An isoleucine near the end of a helix, flanked by a methionine and an arginine, marks this site on a putative transcriptional regulator from Chromatiaceae. The sequence shown may be a single domain of that protein. The binder is an antibody Fv, numbered sequentially along each chain. All structures and binding effects here are computed predictions, and none has been measured.

Target sequence: MKPTYRLVRLAEGMGRTGLGRSAFYAAISDGFLPKPVKLGRASAWPEHELDSVVAAMIRGDSPELLRDLVRRLHAERAHCGRDIAMPG

Starting antibody: VH: QVQLQESGPGLVKPSQTLSLTCTVSGGSSSSSGQAWSWIRQPPGKGLEWIGVIISKERTYYSPSLKSRVSISWDTSKNQFSLKLSSVTPADTAVYYCARIELKLGGGTFAYWGQGTMVTVSS VL: QSALTQPPSVSGTPGQSVTISCAGANNNNIGKRYVSWYQQLPGTAPKLMIYKDSERPSGIPDRFSGSKSGNTASLTISGLQAEDEADYYCASIDSSFEWVFGTGTKLTVL

The site spans the target's Met14 to Gly18 and a helical stretch from Glu47 to Arg59, followed by Gly60 in a loop. Each trial modifies the best design so far, called the reference. The starting antibody fills that role first, although the model cannot place it confidently on the target.

The first trial makes heavy-chain Leu102→Tyr in CDR-H3 and light-chain Ser95→Gln in CDR-L3, and it scores above the starting design. A defined pose appears, with Tyr102 lying against the target's Thr17, Val54, Met57 and Ile58 and hydrogen bonding to the backbone of its Arg16. Gln95 only grazes the target's Arg59. A broad ring suits this largely nonpolar patch, so tyrosine is the likelier contributor, though neither replacement is tested alone. Both carry forward into the new reference.

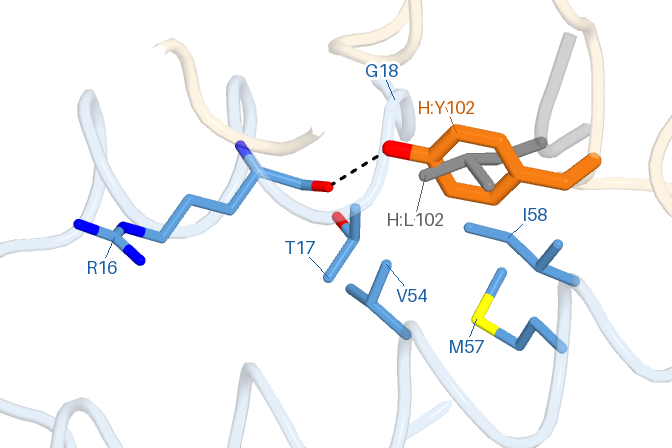
Heavy-chain Leu102→Tyr beside the target's Arg16, Thr17, Val54, Met57 and Ile58, with the old side chain gray, the new one orange and target residues blue. Only one of the repeated predictions is pictured each time, with dashes for its possible hydrogen bonds; some don't hold up in repeat predictions, and the text doesn't count them.

Heavy-chain Tyr102→Arg/Gly106→Thr/Gly107→Ser with light-chain Ile93→Leu is far less likely to bind, by the model. In the reference, these two CDR-H3 glycines hydrogen bond backbone to backbone with the target's Met57 and Ile58, respectively, while Ile93 of CDR-L3 rests on Ile58. The variant has no reliable pose. Putting a charge on the nonpolar patch may be costly, but four simultaneous replacements leave the cause open.

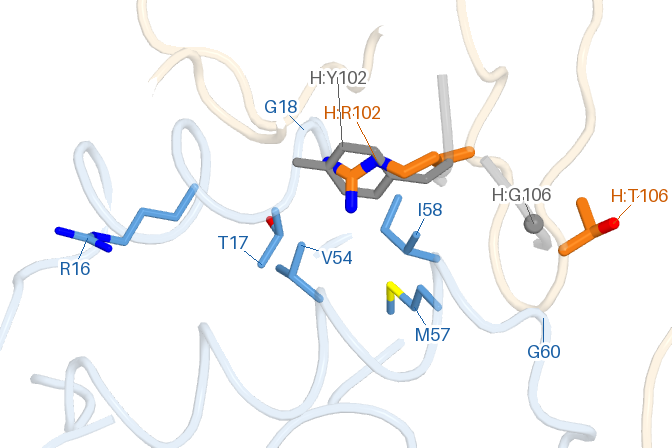
Heavy-chain Tyr102→Arg/Gly106→Thr near the target's Arg16, Thr17, Val54, Met57, Ile58 and Gly60.

The next trial pairs heavy-chain Gly105→Lys with light-chain Phe97→Asp and is predicted to diminish binding. Gly105 sits at the fringe of the interface, by the target's Met57 and Gly60, whereas Phe97 of CDR-L3 covers its Ala55, Ile58 and Arg59. The pose becomes uncertain, plausibly because aspartate prefers water and cannot stand in for a hydrophobic ring, even with an arginine nearby.

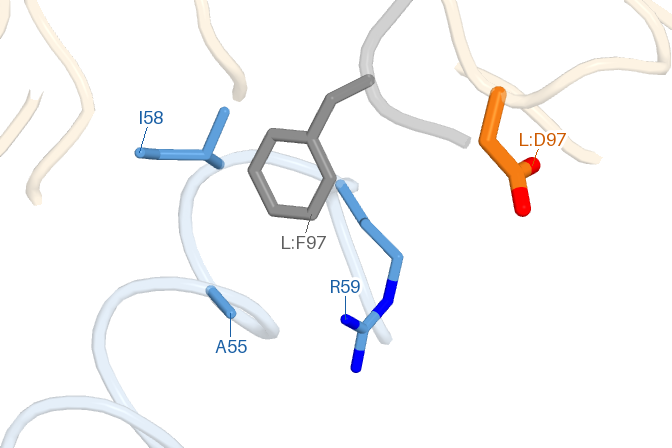
Light-chain Phe97→Asp, overlaid on the reference pose, with the target's Ala55, Ile58 and Arg59.

With heavy-chain Glu57→Arg/Tyr102→Gln, the design scores far below the reference. Glu57, in CDR-H2, lies near the target's Glu47, so reversing its charge could in principle relieve a repulsion. However, glutamine gives up the aromatic surface at position 102, and no dependable pose remains in which to judge the charge reversal.

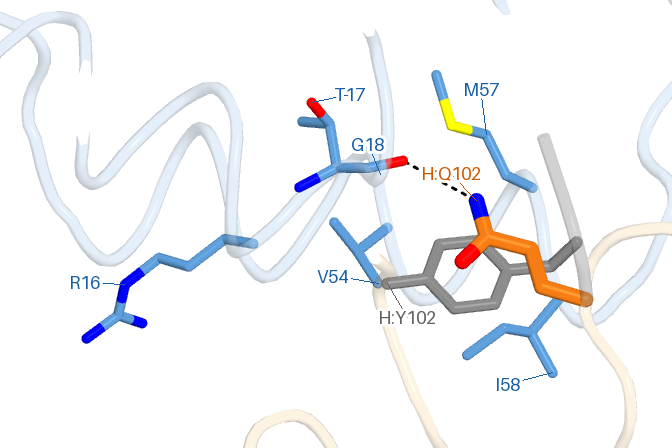
Heavy-chain Tyr102→Gln among the target's Arg16, Thr17, Val54, Met57 and Ile58.

Heavy-chain Tyr102→Asn/Gly106→Leu is predicted to diminish binding sharply. The model again fails to settle on a pose. Asparagine is short and polar, probably a poor cover for the target's Val54, Met57 and Ile58, and leucine may disturb the backbone bond from position 106 to Met57.

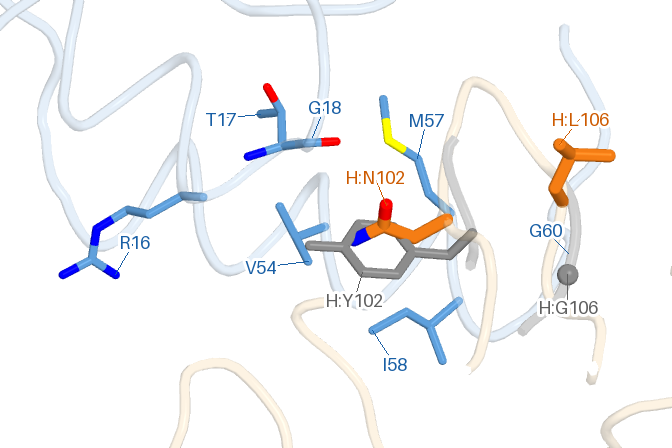
Heavy-chain Tyr102→Asn/Gly106→Leu near the target's Thr17, Val54, Met57, Ile58 and Gly60.

Combining heavy-chain Gly107→Ile with light-chain Ile93→Arg makes the antibody much less likely to bind, by the model. Both original residues meet the target's Ile58, one through the backbone and one through side-chain packing. Glycine permits close approaches and backbone angles that a branched residue resists, and arginine brings charge to a greasy contact. Either could account for the loss of a clear pose.

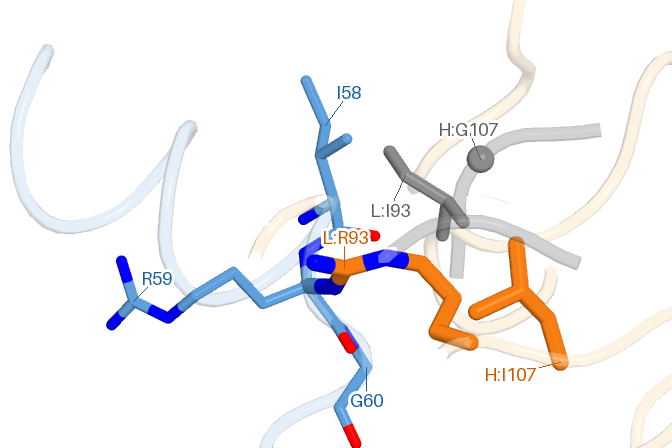
Light-chain Ile93→Arg and heavy-chain Gly107→Ile around the target's Ile58, Arg59 and Gly60.

Heavy-chain Tyr102→Trp/Gly106→Gln with light-chain Tyr34→Asn/Phe97→Val is predicted to boost binding. Trp102 keeps the packing on the target's Val54, Met57 and Ile58, without tyrosine's bond to Arg16. Gln106 gives up the backbone bond to Met57 and only brushes the helix end. In CDR-L1, where Tyr34 lay against the target's Gly60, Asn34 hydrogen bonds to the backbone of Arg59 and Gly60. The smaller Val97 still covers Ala55 and Ile58.

Elsewhere, heavy-chain Ser32 and Gly33 of CDR-H1 gain hydrogen bonds to the backbone of the target's Gly15, while heavy-chain Arg58 and Lys103 stop packing on its Asp51 and Leu19. The gain may come from satisfying exposed backbone groups while retaining hydrophobic cover, but no single replacement can claim it. All four enter the reference.

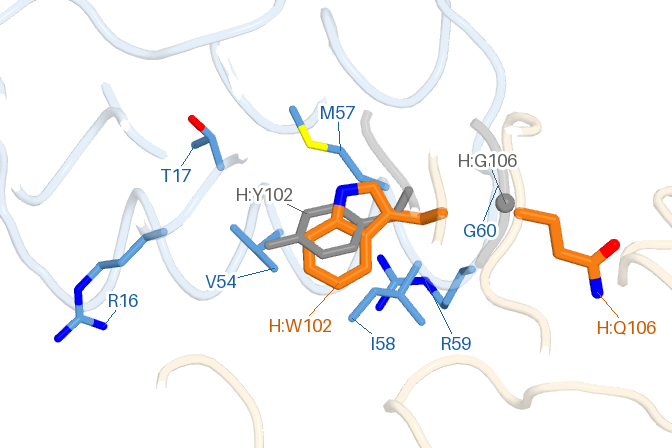
Heavy-chain Tyr102→Trp/Gly106→Gln with the target's Arg16, Thr17, Val54 and Met57 to Gly60.

In CDR-H2, heavy-chain Ile54→Thr/Ser55→Asn scores well below this reference. Ile54 packs against the target's Ile58, and Ser55 lightly touches its Arg16. The variant cannot be placed with confidence, perhaps because the smaller, more polar threonine leaves Ile58 less well enclosed.

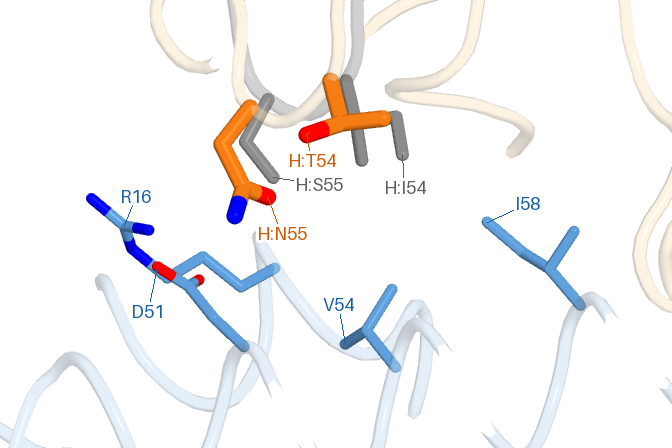
Heavy-chain Ile54→Thr/Ser55→Asn, overlaid on the reference pose, near the target's Arg16, Asp51, Val54 and Ile58.

A trial of heavy-chain Glu57→Asp with light-chain Gln95→Phe is far less likely to bind, by the model. In the current reference, Glu57 forms a salt bridge with the target's Arg16, close to the like charges of its Glu12 and Glu47. Gln95 makes a hydrogen bond to the target's Arg59 that involves the backbone. Aspartate keeps the charge, so the bulky phenylalanine is the more natural suspect, but the variant offers no trustworthy pose to confirm this.

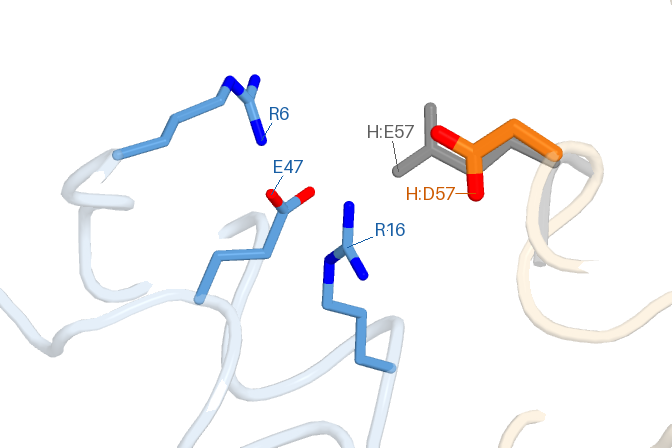
Heavy-chain Glu57→Asp, overlaid on the reference pose, with the target's Arg6, Arg16 and Glu47.

Heavy-chain Gly33→Asp/Ser55→Gln is predicted to diminish binding greatly. Gly33 approaches the target's Gly15 closely enough for their backbones to hydrogen bond, and Ser55 sits just beside its Arg16. Both replacements add bulk along this stretch, so crowding is a reasonable explanation for the unresolved pose.

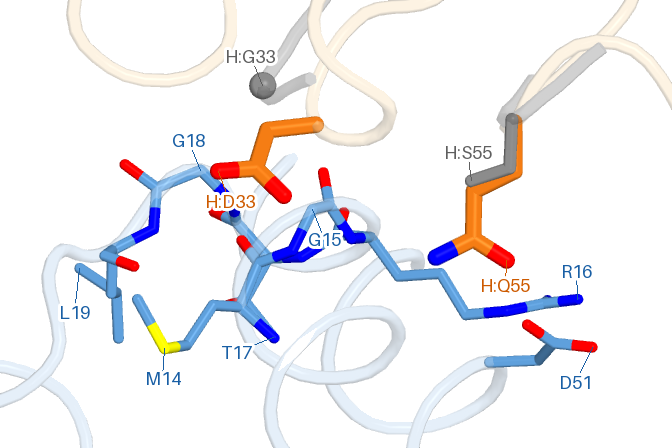
Heavy-chain Gly33→Asp/Ser55→Gln, overlaid on the reference pose, beside the target's Met14 to Leu19 and Asp51.

The design carrying heavy-chain Glu57→Ile/Gly107→Trp scores far below the reference. Isoleucine cannot form the salt bridge with the target's Arg16, and tryptophan puts the largest side chain where glycine's backbone meets the target's Ile58. The model finds no convincing arrangement, and either replacement could be responsible.

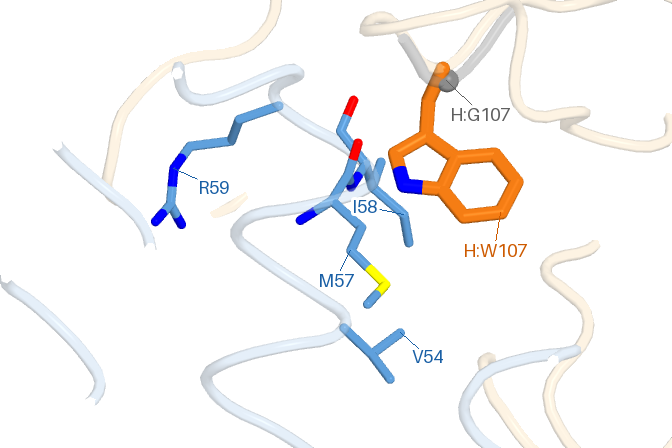
Heavy-chain Gly107→Trp, overlaid on the reference pose, against the target's Val54, Met57, Ile58 and Arg59.

Heavy-chain Glu57→Asp/Arg58→Lys is more likely to bind, by the model. Asp57 preserves the salt bridge with the target's Arg16 and is no longer close to its Glu12, though Glu47 remains nearby. Lys58 barely reaches the target's Asp51, with which arginine formed a salt bridge, and heavy-chain Ser55 now packs on Arg16. The shorter acid may reduce repulsion, although the contacts do not fully explain the gain. Aspartate is evidently acceptable here, which adds to the suspicion of light-chain Phe95 in the earlier pairing. This design becomes the reference.

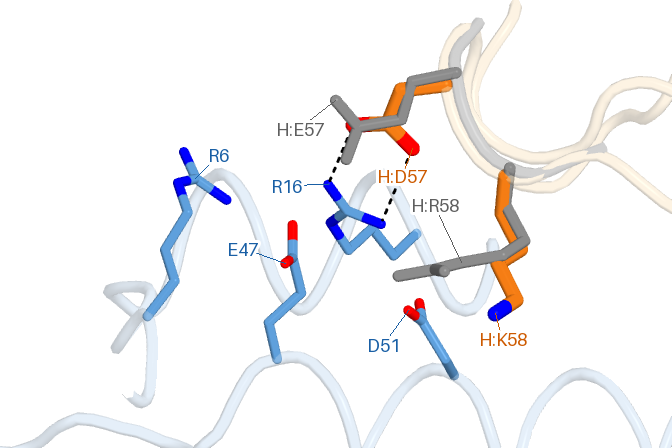
Heavy-chain Glu57→Asp/Arg58→Lys with the target's Arg6, Arg16, Glu47 and Asp51.

Introducing two aromatics, heavy-chain Ile54→Tyr/Asp57→Phe, is predicted to diminish binding by a wide margin. Tyr54 contacts the target's Val54 as well as Ile58, and Phe57 lies against its Arg16. However, the salt bridge is gone, as is the backbone bond between heavy-chain Gly33 and the target's Gly15. The extra packing apparently does not repay these polar losses.

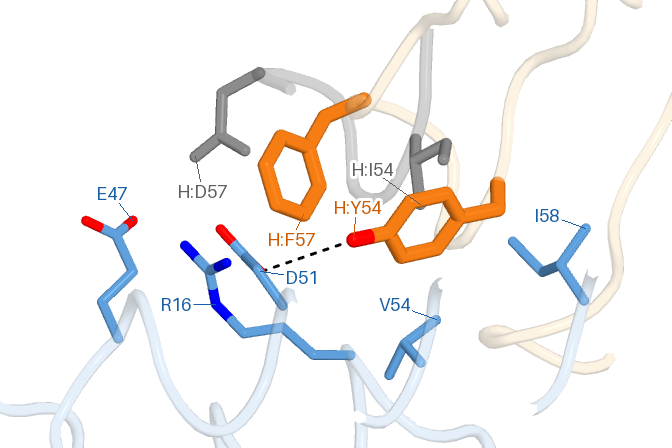
Heavy-chain Ile54→Tyr/Asp57→Phe near the target's Arg16, Glu47, Asp51, Val54 and Ile58.

Heavy-chain Ser55→Asp/Asp57→Lys/Gly107→Ala with light-chain Val97→Ile scores far below the reference. Asp55 takes over the salt bridge to the target's Arg16, at the price of sitting near its Asp51, and Lys57 pairs with its Glu47. Ile97 packs on Ala55 as valine does. Ala107 touches the target's Ile58 but loses glycine's backbone bond to it.

Other hydrogen bonds that the reference makes also disappear: heavy-chain Trp102 to the target's Thr17 backbone, and light-chain Asn34 and Gln95 to its Arg59. Well-matched charges seem unable to compensate for a loosened network around the helix end.

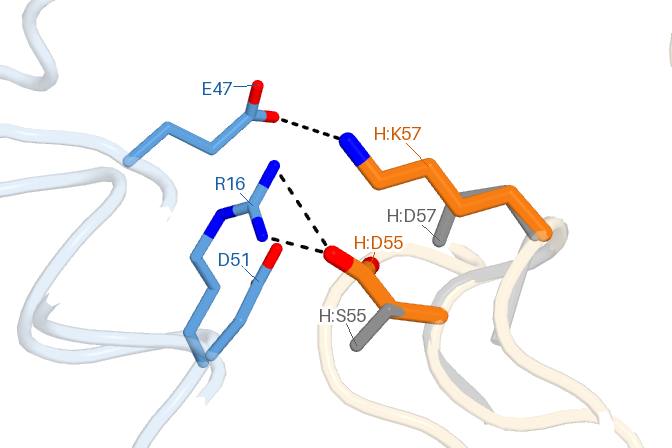
Heavy-chain Ser55→Asp/Asp57→Lys, with the reference antibody overlaid on the new pose, by the target's Arg16, Glu47 and Asp51.

With heavy-chain Gln106→Pro and light-chain Val97→Ile, the antibody is less likely to bind, by the model. Pro106, like glutamine, only skims the helix end, and Ile97 extends its packing from the target's Ala55 to Arg59. Heavy-chain Ser55 gains a bond to the target's Arg16 backbone, but heavy-chain Trp102 and light-chain Asn34 lose theirs to Thr17 and Arg59. Proline's rigid ring may shift CDR-H3 enough to disturb its neighbours.

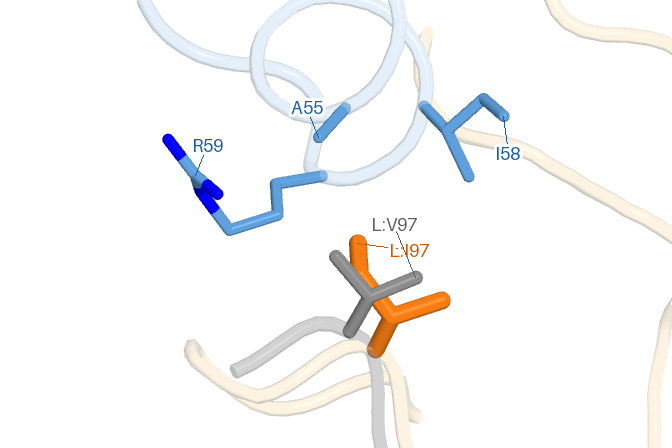
Light-chain Val97→Ile beside the target's Ala55, Ile58 and Arg59.

Heavy-chain Ser32→Leu/Tyr60→Met/Gly105→Asn/Gly107→Val is predicted to diminish binding severely. Tyr60 and Gly105 have only marginal contacts, but Ser32 rests on the target's Gly15 and Gly107 bonds to its Ile58 backbone. Enlarging these two small residues may prevent a close approach, although the lack of a credible pose leaves that untested.

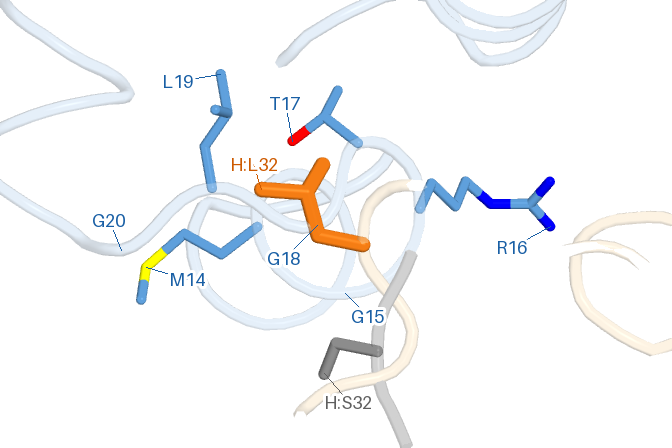
Heavy-chain Ser32→Leu, overlaid on the reference pose, along the target's Met14 to Gly20.

Heavy-chain Ser30→Lys/Gln106→Pro scores well below the reference. Neither serine nor lysine at position 30 makes a lasting target contact, and Pro106 again just brushes the helix end. As before, Ser55 gains its bond to the target's Arg16, while heavy-chain Trp102 and light-chain Asn34 lose theirs to Thr17 and Arg59. The repetition points toward proline, though the contacts do not explain why this drop is larger.

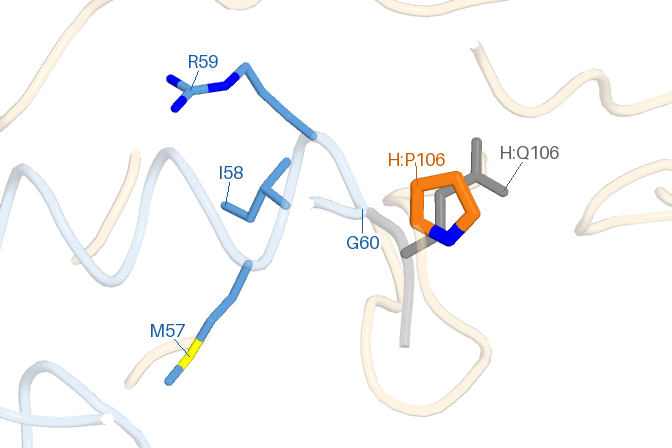
Heavy-chain Gln106→Pro next to the target's Met57, Ile58, Arg59 and Gly60.

The best design overall is the reference established by heavy-chain Glu57→Asp/Arg58→Lys. It carries heavy-chain Glu57→Asp/Arg58→Lys/Leu102→Trp/Gly106→Gln and light-chain Tyr34→Asn/Ser95→Gln/Phe97→Val, scores far above the start, and has a confidently predicted interface.

Final antibody: VH: QVQLQESGPGLVKPSQTLSLTCTVSGGSSSSSGQAWSWIRQPPGKGLEWIGVIISKDKTYYSPSLKSRVSISWDTSKNQFSLKLSSVTPADTAVYYCARIEWKLGQGTFAYWGQGTMVTVSS VL: QSALTQPPSVSGTPGQSVTISCAGANNNNIGKRNVSWYQQLPGTAPKLMIYKDSERPSGIPDRFSGSKSGNTASLTISGLQAEDEADYYCASIDQSVEWVFGTGTKLTVL

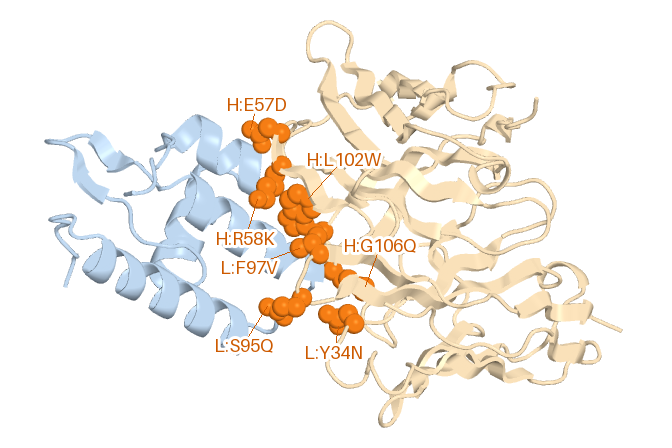
The whole final complex, with the target pale blue, the antibody pale orange and side chains that differ from the start as orange spheres.

The predictions favor a binder that encloses the target's Ile58 in hydrophobic side chains. A large aromatic at heavy-chain 102 covers it together with Val54 and Met57, supported by heavy-chain Ile54 and light-chain Ile93 and Trp99, while light-chain Val97 covers the target's Ala55. Around that core, the favored contacts are hydrogen bonds to the target's backbone: heavy-chain Gly33 to Gly15, Trp102 to Thr17 and Gly107 to Ile58, and light-chain Asn34 to Arg59 and Gly60. Light-chain Gln95 also bonds to the target's Arg59, and a short acid at heavy-chain 57 pairs with its Arg16.

The predictions argue against small polar or charged side chains in the hydrophobic core, arginine at heavy-chain 102 or light-chain 93, extra bulk at heavy-chain 32, 33 or 55, and proline at heavy-chain 106. Every variant that replaces heavy-chain Gly107 fares far worse. Because replacements always come in groups, each of these preferences is an inference, best supported where the same pattern recurs with different partners.